# Antibody loops against ferrous iron transport protein A

The target, ferrous iron transport protein A from Oscillospiraceae: MSLISLNTLAVGEKAYVSKLGFGAKDRRRMQDIGLIDGTRVECLGKAISGDPAAYLIRGAVIALRSEDAAKIAVSKI

The starting antibody Fv: VH: QVQLQESGGGLVQPRGSLKLSCAASGFTFSDYFMNWVRQAPGKGLEWVARIRDKDDDYATYYADSVRDRFTISRDDSQSMLYLQMNNLKTEDTGIYYCVRQIRKGFFDYWGQGTTLTVSS VL: DIQLTQSPSSLAVSAGEKVTMNCKSSQNLNVSGVDVNALAWYRQKPGQSPKLLIYWASTRASGVPDRFTGSGSGTDFTLTISSVQAEDLAVYYCKQWLSGTTFGGGTKLEIK

Folding the sequences together gives this model.
Amino acid sequence: MSLISLNTLAVGEKAYVSKLGFGAKDRRRMQDIGLIDGTRVECLGKAISGDPAAYLIRGAVIALRSEDAAKIAVSKI
Amino acid sequence: QVQLQESGGGLVQPRGSLKLSCAASGFTFSDYFMNWVRQAPGKGLEWVARIRDKDDDYATYYADSVRDRFTISRDDSQSMLYLQMNNLKTEDTGIYYCVRQIRKGFFDYWGQGTTLTVSS
Amino acid sequence: DIQLTQSPSSLAVSAGEKVTMNCKSSQNLNVSGVDVNALAWYRQKPGQSPKLLIYWASTRASGVPDRFTGSGSGTDFTLTISSVQAEDLAVYYCKQWLSGTTFGGGTKLEIK
């Protein structure tokens, strides 16, 4: 539907990972936790401040800071 | 080898109906979003419709120009994509392409197309 | 709706020459924070269906010769063919997928 950054995904919304905007080292770290192209992610909740947010990624609940989530392009479902 | 083969095009009168088919092979059809894209004679490309996969409950999307007249559907067990077209208009004339979409949002494979002519 | 305007509408060059064609978007195609652009280029040879050349504005699809280069960001994008071959006779389309799906009107390339 629309390409957005992951940090703008609302609670309960789902998306597919489209592109990581990290340098090589950080990109590998994100890929190691399951953020690879085509992976389905769901926003499970956000802290009161909106940061960090919890995401369901390949069956694991991963907390990501807004600044990291902002570097992940996703195709919103 | 990925293959997409459209069929079912032809000559139809205005306000008529026609159903296009696309047979897919060489890939796991159920894993992909599928689209129809059309091209009027001597004109550019126009996206028509999209259908998502089972994980997204086969959600469908339509261009405004065809909404409520066209219905996209798929049969994953037969690896088939369909476009039911009703209340056809002369503006619907063109080549209709079956198009595979990867989940990242771009079109990576196109069929050869099937021609629809809407004329009295 | 995001509109894509391609220029020129057509051009003719001799084999071996460099060709540049443009795609301008009515809206910024950059995904904020990620610094990627949702813009692709397709080639349609006479009598054939379109084929993907470039995606993410500058990434060459598999099997596409390196004489094809995509560049640009935001609203202005360019496809460059560094040394045109006879087989490059085609219409070239840009496409966006930031919001919905929209194609440009095409640039027709002829070889003298």

Numbering runs sequentially along each chain, and residues without a heavy-chain or light-chain label are the target's. The site is mostly strand. The heavy chain starts against Tyr16, Asp37, Arg40 and the C-terminal Ile77, while the light chain covers Leu3, Ile4, Lys19 and Lys71 to Ala73. All structures here, and every judgment of whether binding rises, falls or holds, are computed rather than measured.

## The two flanks of the site

Problem: In round 1, do histidine in place of heavy-chain Phe33, glutamate in place of heavy-chain Asp55 and leucine in place of light-chain Val36 leave binding unchanged?

Solution: No, predicted binding goes down. The original residues meet Tyr16, Arg40 and Lys19 respectively. The variant cannot be placed reliably, and no single replacement can be blamed.

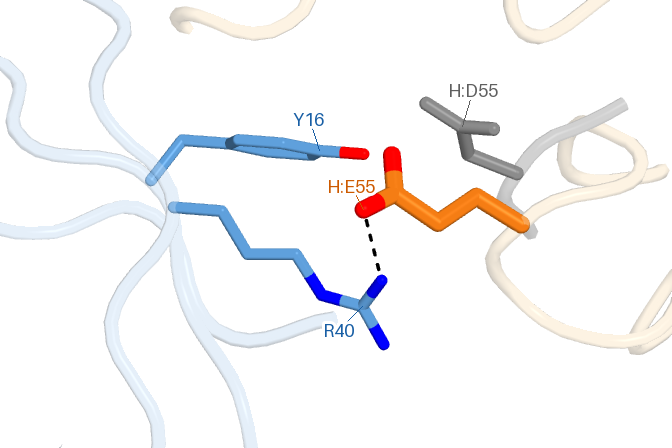
Glutamate in place of heavy-chain Asp55 near Tyr16 and Arg40, with old side chains gray, new ones orange and target residues blue. Throughout, dashed lines are the polar contacts of just the one model drawn; only those that persist from model to model count as bonds in the text.

Problem: How does threonine in place of heavy-chain Asp55 change affinity?

Solution: Predicted affinity stays about level, so the working design stands. The backbone hydrogen bond to Arg40 survives, and threonine also leans against that residue. A bond made through the backbone presumably has little need of aspartate's charge.

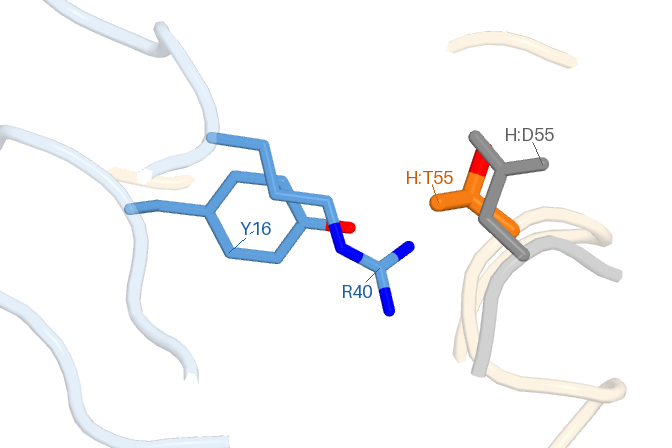
Threonine in place of heavy-chain Asp55, with Tyr16 and Arg40.

Problem: Tell me whether phenylalanine in place of light-chain Val34 binds better or worse than the working design.

Solution: Worse, the prediction says. Valine, in CDR-L1, nestles against Lys71, Ile72 and Ala73. The variant's position is uncertain, but a ring may be too bulky here.

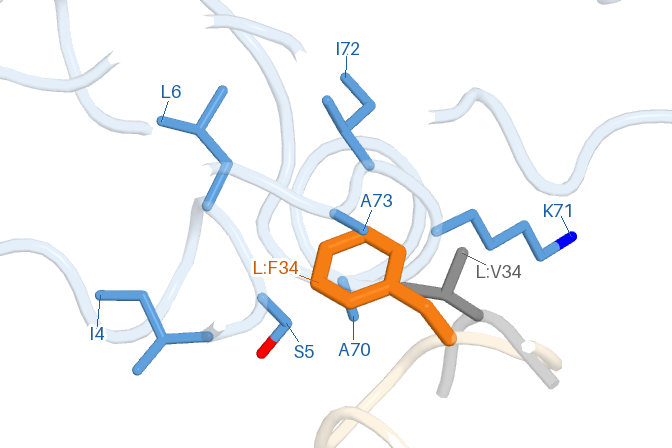
Phenylalanine in place of light-chain Val34, laid onto the earlier design's pose, near Lys71, Ile72 and Ala73.

Problem: Do tyrosine in place of heavy-chain Arg52, asparagine in place of light-chain Gly33 and threonine in place of light-chain Trp56 leave binding unchanged?

Solution: No, modelled binding falls. The arginine bonds to the Lys76 backbone, the glycine grazes Ala70 and Lys71, and the tryptophan spans Leu3, Ser18 and Lys19. Losing that broad ring could be costly, but no dependable complex emerges and the causes stay entangled.

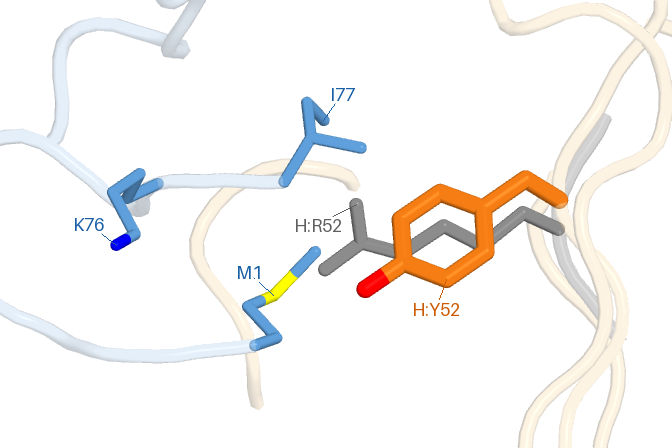
Tyrosine in place of heavy-chain Arg52, with Lys76 and Ile77.

## Along CDR-L1

Problem: How does leucine in place of light-chain Val34 change affinity?

Solution: Predicted affinity drops, and the docking becomes uncertain. Leucine is just as nonpolar, but longer and branched farther out. Together with the phenylalanine result, this suggests that Lys71 to Ala73 prefer a compact partner.

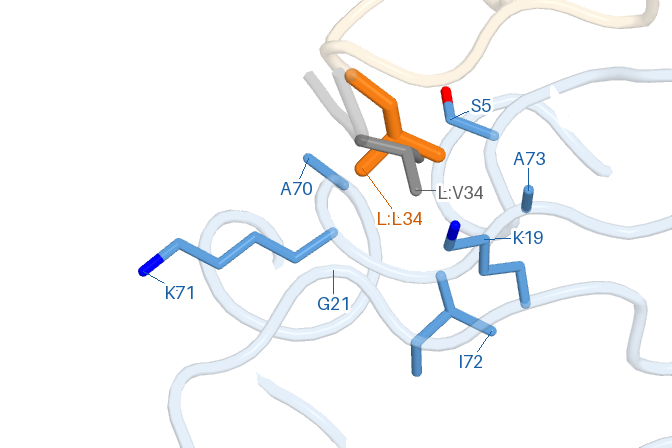
Leucine in place of light-chain Val34, near Lys71, Ile72 and Ala73.

Problem: Tell me whether tyrosine in place of light-chain Gly33 binds better or worse.

Solution: Worse, by computation, with no trustworthy placement. Glycine only brushes Ala70 and Lys71, so its value may lie in the backbone angles it allows the loop.

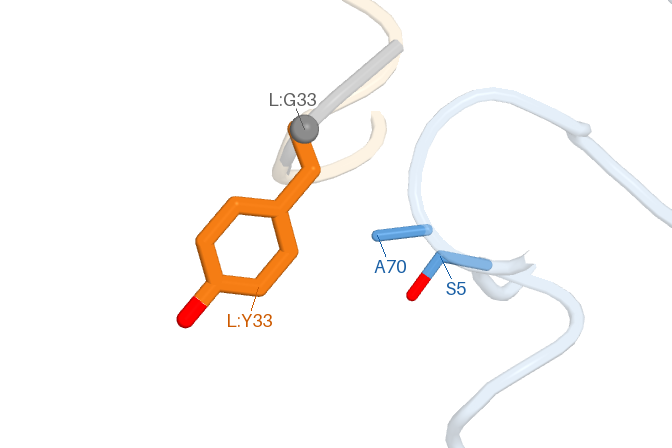
Tyrosine in place of light-chain Gly33, with Ser5 and Ala70.

Problem: Do proline in place of heavy-chain Asp55 and leucine in place of light-chain Val36 leave binding unchanged?

Solution: No, expected binding goes down, and the arrangement is unresolved. Proline could distort the backbone that bonds to Arg40, or leucine could crowd Lys19. The leucine also appears in round 1, but never alone.

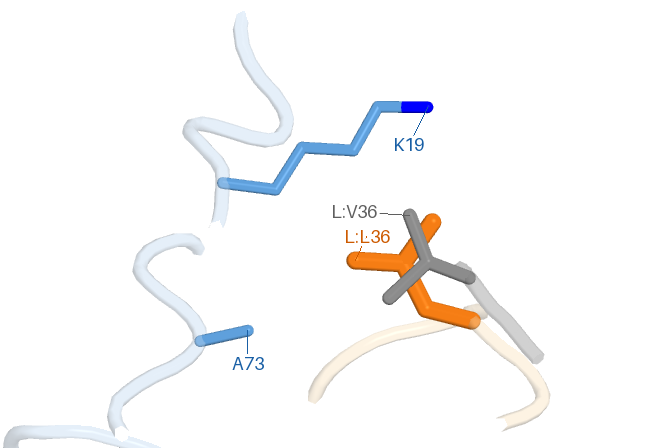
Leucine in place of light-chain Val36, with Lys19 and Ala73.

Problem: How does glutamine in place of light-chain Val31 change affinity?

Solution: It is predicted to lower it. Valine rests against Leu3 and Ile4, and a longer, polar side chain plausibly suits these greasy neighbours poorly, though its own contacts cannot be established.

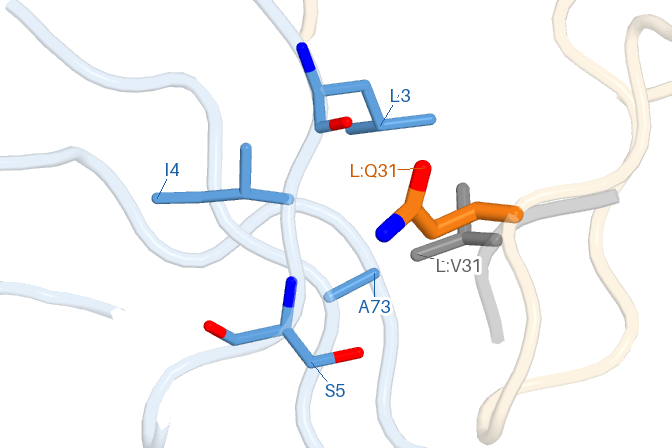
Glutamine in place of light-chain Val31, with Leu3 and Ile4.

Problem: Tell me whether arginine in place of light-chain Gly33 binds better or worse.

Solution: Worse in the model, again without a settled complex. Since neutral tyrosine also loses, bulk or reduced backbone freedom is a likelier explanation than charge. The working design remains the starting antibody.

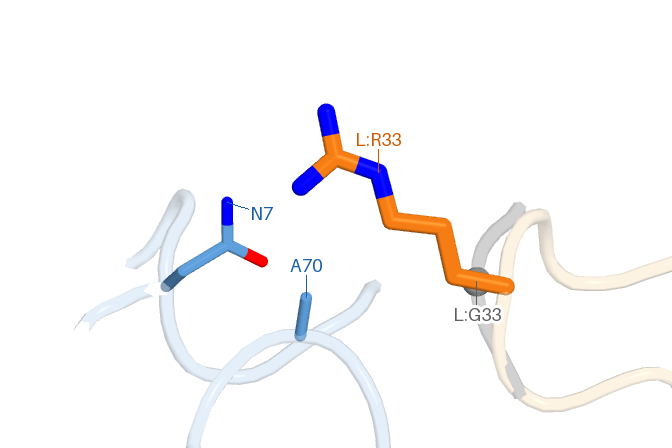
Arginine in place of light-chain Gly33, with Asn7 and Ala70.

## Around the strand from Lys14 to Lys19

Problem: Does phenylalanine in place of heavy-chain Asp56 leave binding unchanged?

Solution: No, predicted binding goes up greatly, and this becomes the working design. Aspartate, in CDR-H2, offers a salt bridge to Arg40 and a hydrogen bond to Tyr16. Phenylalanine gives up both and lies along Lys14, Ala15 and Tyr16, while the backbone bond from heavy-chain Asp55 moves from Arg40 to Lys14. Burying a ring probably pays more than exposed polar contacts, which compete with water.

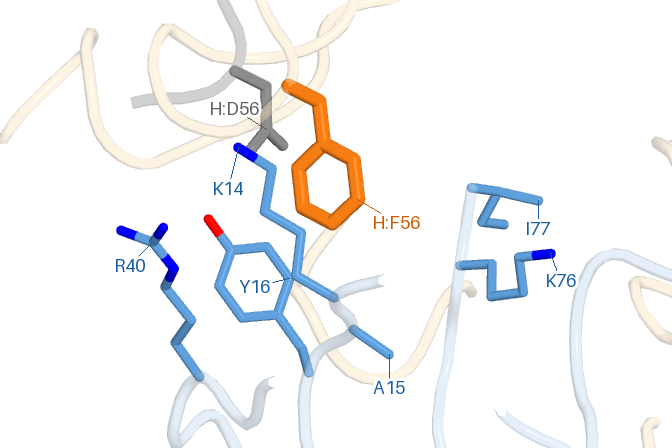
Phenylalanine in place of heavy-chain Asp56, with Lys14, Ala15, Tyr16 and Arg40.

Problem: How do arginine in place of heavy-chain Lys104, methionine in place of light-chain Val34 and asparagine in place of light-chain Thr101 change affinity?

Solution: Computed affinity falls sharply, and no reliable structure results. The lysine meets Ser18 and pairs with Asp37, whereas the threonine has no lasting contact. Methionine is another oversized substitute facing Lys71 to Ala73, which makes it a suspect, though an unproven one.

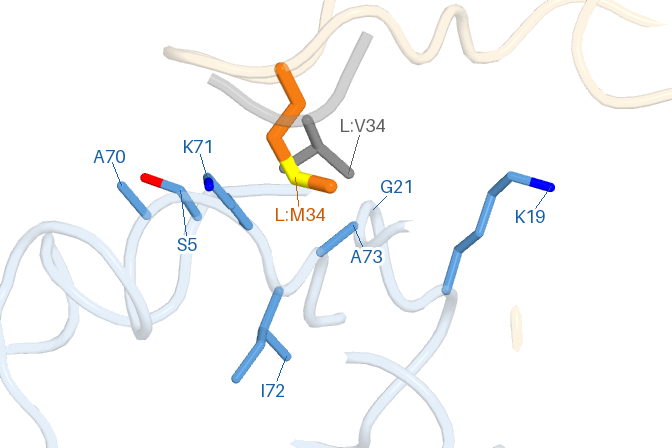
Methionine in place of light-chain Val34, near Lys71, Ile72 and Ala73.

Problem: Tell me whether leucine in place of heavy-chain Phe33, with alanine in place of heavy-chain Arg52, binds better or worse.

Solution: Better, as predicted binding goes, and both are kept. Leucine retains the ring's contact with Ile77 but leaves Tyr16, and alanine forfeits arginine's bonds to the Lys76 and Ile77 backbone. Heavy-chain Phe56 now reaches Ile77, and heavy-chain Tyr61 hydrogen-bonds to its backbone. The smaller pair may make room for the target's tail to settle.

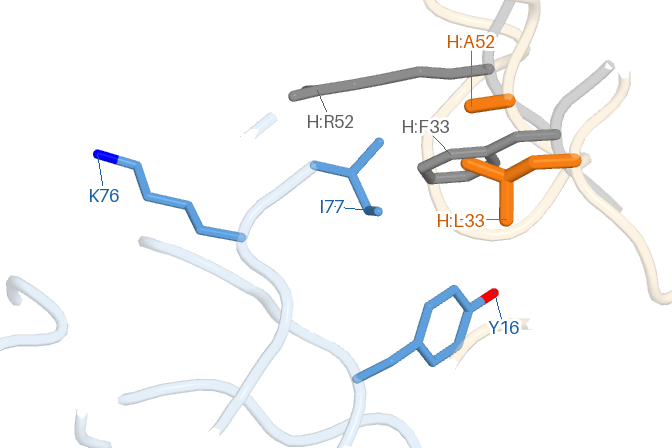
Leucine in place of heavy-chain Phe33 and alanine in place of heavy-chain Arg52, with Tyr16, Lys76 and Ile77.

Problem: Do phenylalanine in place of heavy-chain Arg50, threonine in place of heavy-chain Asp53 and serine in place of heavy-chain Lys104 leave binding unchanged?

Solution: No, modelled binding rises, and all three join the working design. Phenylalanine meets Ile77 where arginine met Met1, and threonine preserves a hydrogen bond to Tyr16. Serine, in CDR-H3, bonds to the Ser18 backbone but abandons the Asp37 salt bridge. More nonpolar cover for Ile77 may help, although the credit cannot be divided.

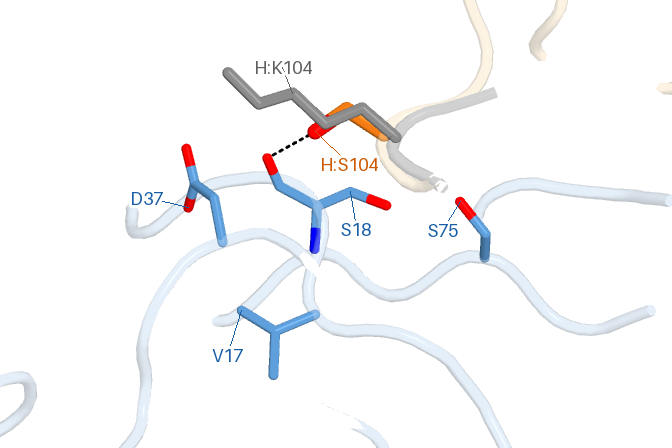
Serine in place of heavy-chain Lys104, with Ser18, Asp37 and Ser75.

## CDR-H2 and CDR-L3

Problem: How do tyrosine in place of heavy-chain Phe56, valine in place of light-chain Leu98 and glycine in place of light-chain Ser99 change affinity?

Solution: Predicted affinity drops steeply. Tyrosine keeps the ring's contacts and adds hydrogen bonds to the Lys14 and Ala15 backbone, valine keeps the backbone bond to Leu3, and glycine, like serine, skims Met1. Heavy-chain Asp55 loses its bond to Lys14, and light-chain Trp97 leaves Leu3, but the contacts hardly explain so large a fall.

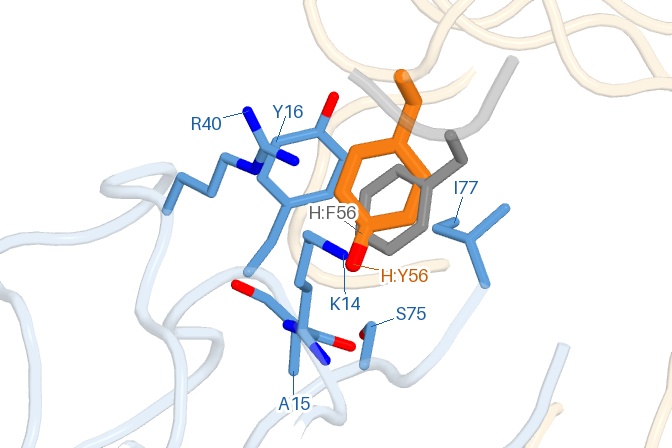
Tyrosine in place of heavy-chain Phe56, with Lys14, Ala15, Tyr16 and Ile77.

Problem: Tell me whether proline in place of heavy-chain Phe56 binds better or worse.

Solution: Worse, by prediction. Proline still touches Tyr16 and Ile77 but misses Lys14 and Ala15, and heavy-chain Thr53 loses its bond to Tyr16. Like the original aspartate, it probably covers too little of the strand, and it may also reshape the loop.

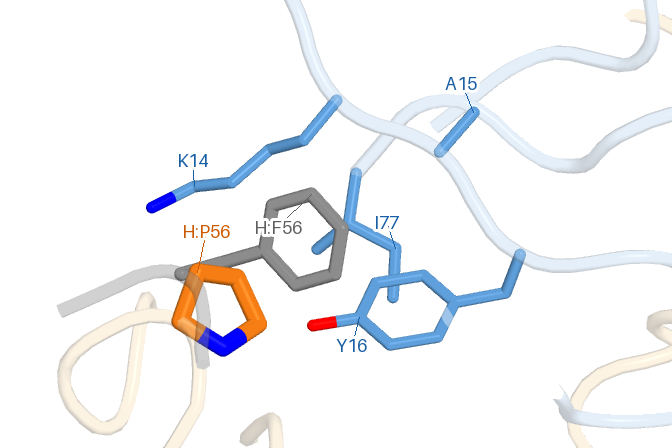
Proline in place of heavy-chain Phe56, with Lys14, Ala15, Tyr16 and Ile77.

Problem: Does phenylalanine in place of heavy-chain Asp57 leave binding unchanged?

Solution: Yes, computed binding is about the same, and aspartate stays. Either residue only grazes Lys14, so the ring apparently finds little to bury.

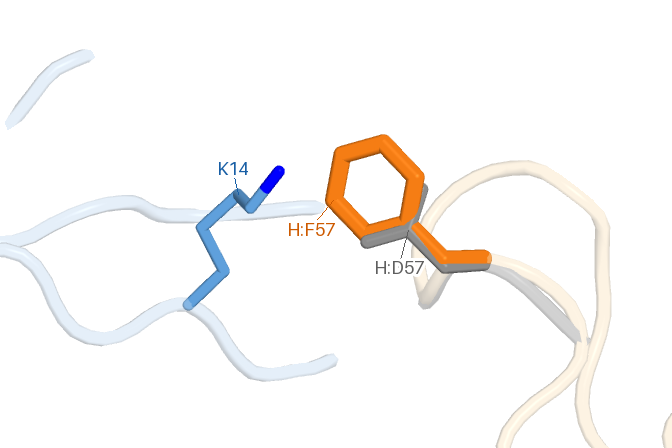
Phenylalanine in place of heavy-chain Asp57, with Lys14.

Problem: How do glutamate in place of heavy-chain Gln101 and proline in place of light-chain Gly100 change affinity?

Solution: They are expected to lower it. The glutamine and glutamate each make only glancing contact. Glycine's backbone hydrogen bond to Met1 disappears with proline, which lacks an amide hydrogen, and heavy-chain Asp55 shifts from Lys14 back to Arg40. The lost Met1 bond is a plausible cause, though neither replacement is tested alone.

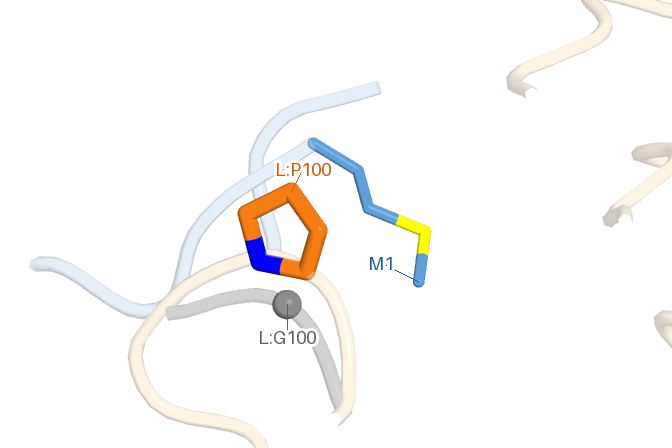
Proline in place of light-chain Gly100, with Met1.

## The whole interface

The best design comes from round 13 and is predicted to bind far better than the start, with a confidently modelled interface. It carries heavy-chain Leu33, Phe50, Ala52, Thr53, Phe56 and Ser104, and the original light chain.

Its sequence: VH: QVQLQESGGGLVQPRGSLKLSCAASGFTFSDYLMNWVRQAPGKGLEWVAFIATKDFDYATYYADSVRDRFTISRDDSQSMLYLQMNNLKTEDTGIYYCVRQIRSGFFDYWGQGTTLTVSS VL: DIQLTQSPSSLAVSAGEKVTMNCKSSQNLNVSGVDVNALAWYRQKPGQSPKLLIYWASTRASGVPDRFTGSGSGTDFTLTISSVQAEDLAVYYCKQWLSGTTFGGGTKLEIK

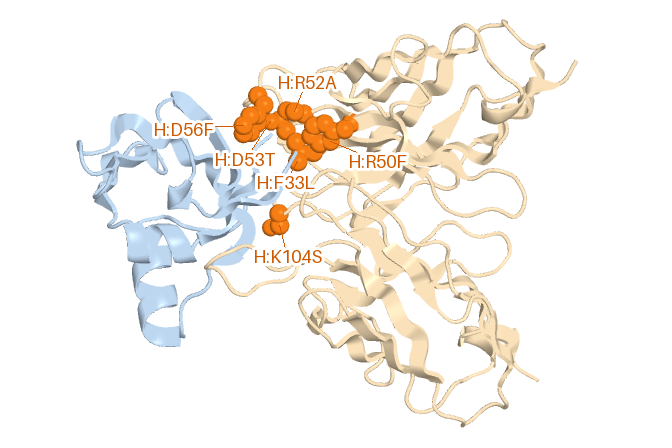
The final complex, with the target pale blue, the binder pale orange and side chains that differ from the start as orange spheres.

On the heavy chain, the predictions most clearly favor phenylalanine at position 56, lying along the target's Lys14 to Tyr16. As combinations, they also favor nonpolar heavy-chain Leu33 and Phe50 around Ile77, a small residue at 52, and short hydroxyl side chains at 53 and 104 for Tyr16 and Ser18. The salt bridges to Arg40 and Asp37 appear dispensable.

On the light chain, they favor keeping Val31 against Leu3 and Ile4, compact Val34 against Lys71 to Ala73, and Gly33 in that loop. Light-chain Val36, Trp56, Leu98 and Gly100 also carry contacts, though they are only ever replaced in combinations. What the predictions warn against is added bulk at light-chain 33 and 34, a polar replacement at light-chain 31, and proline at heavy-chain 56.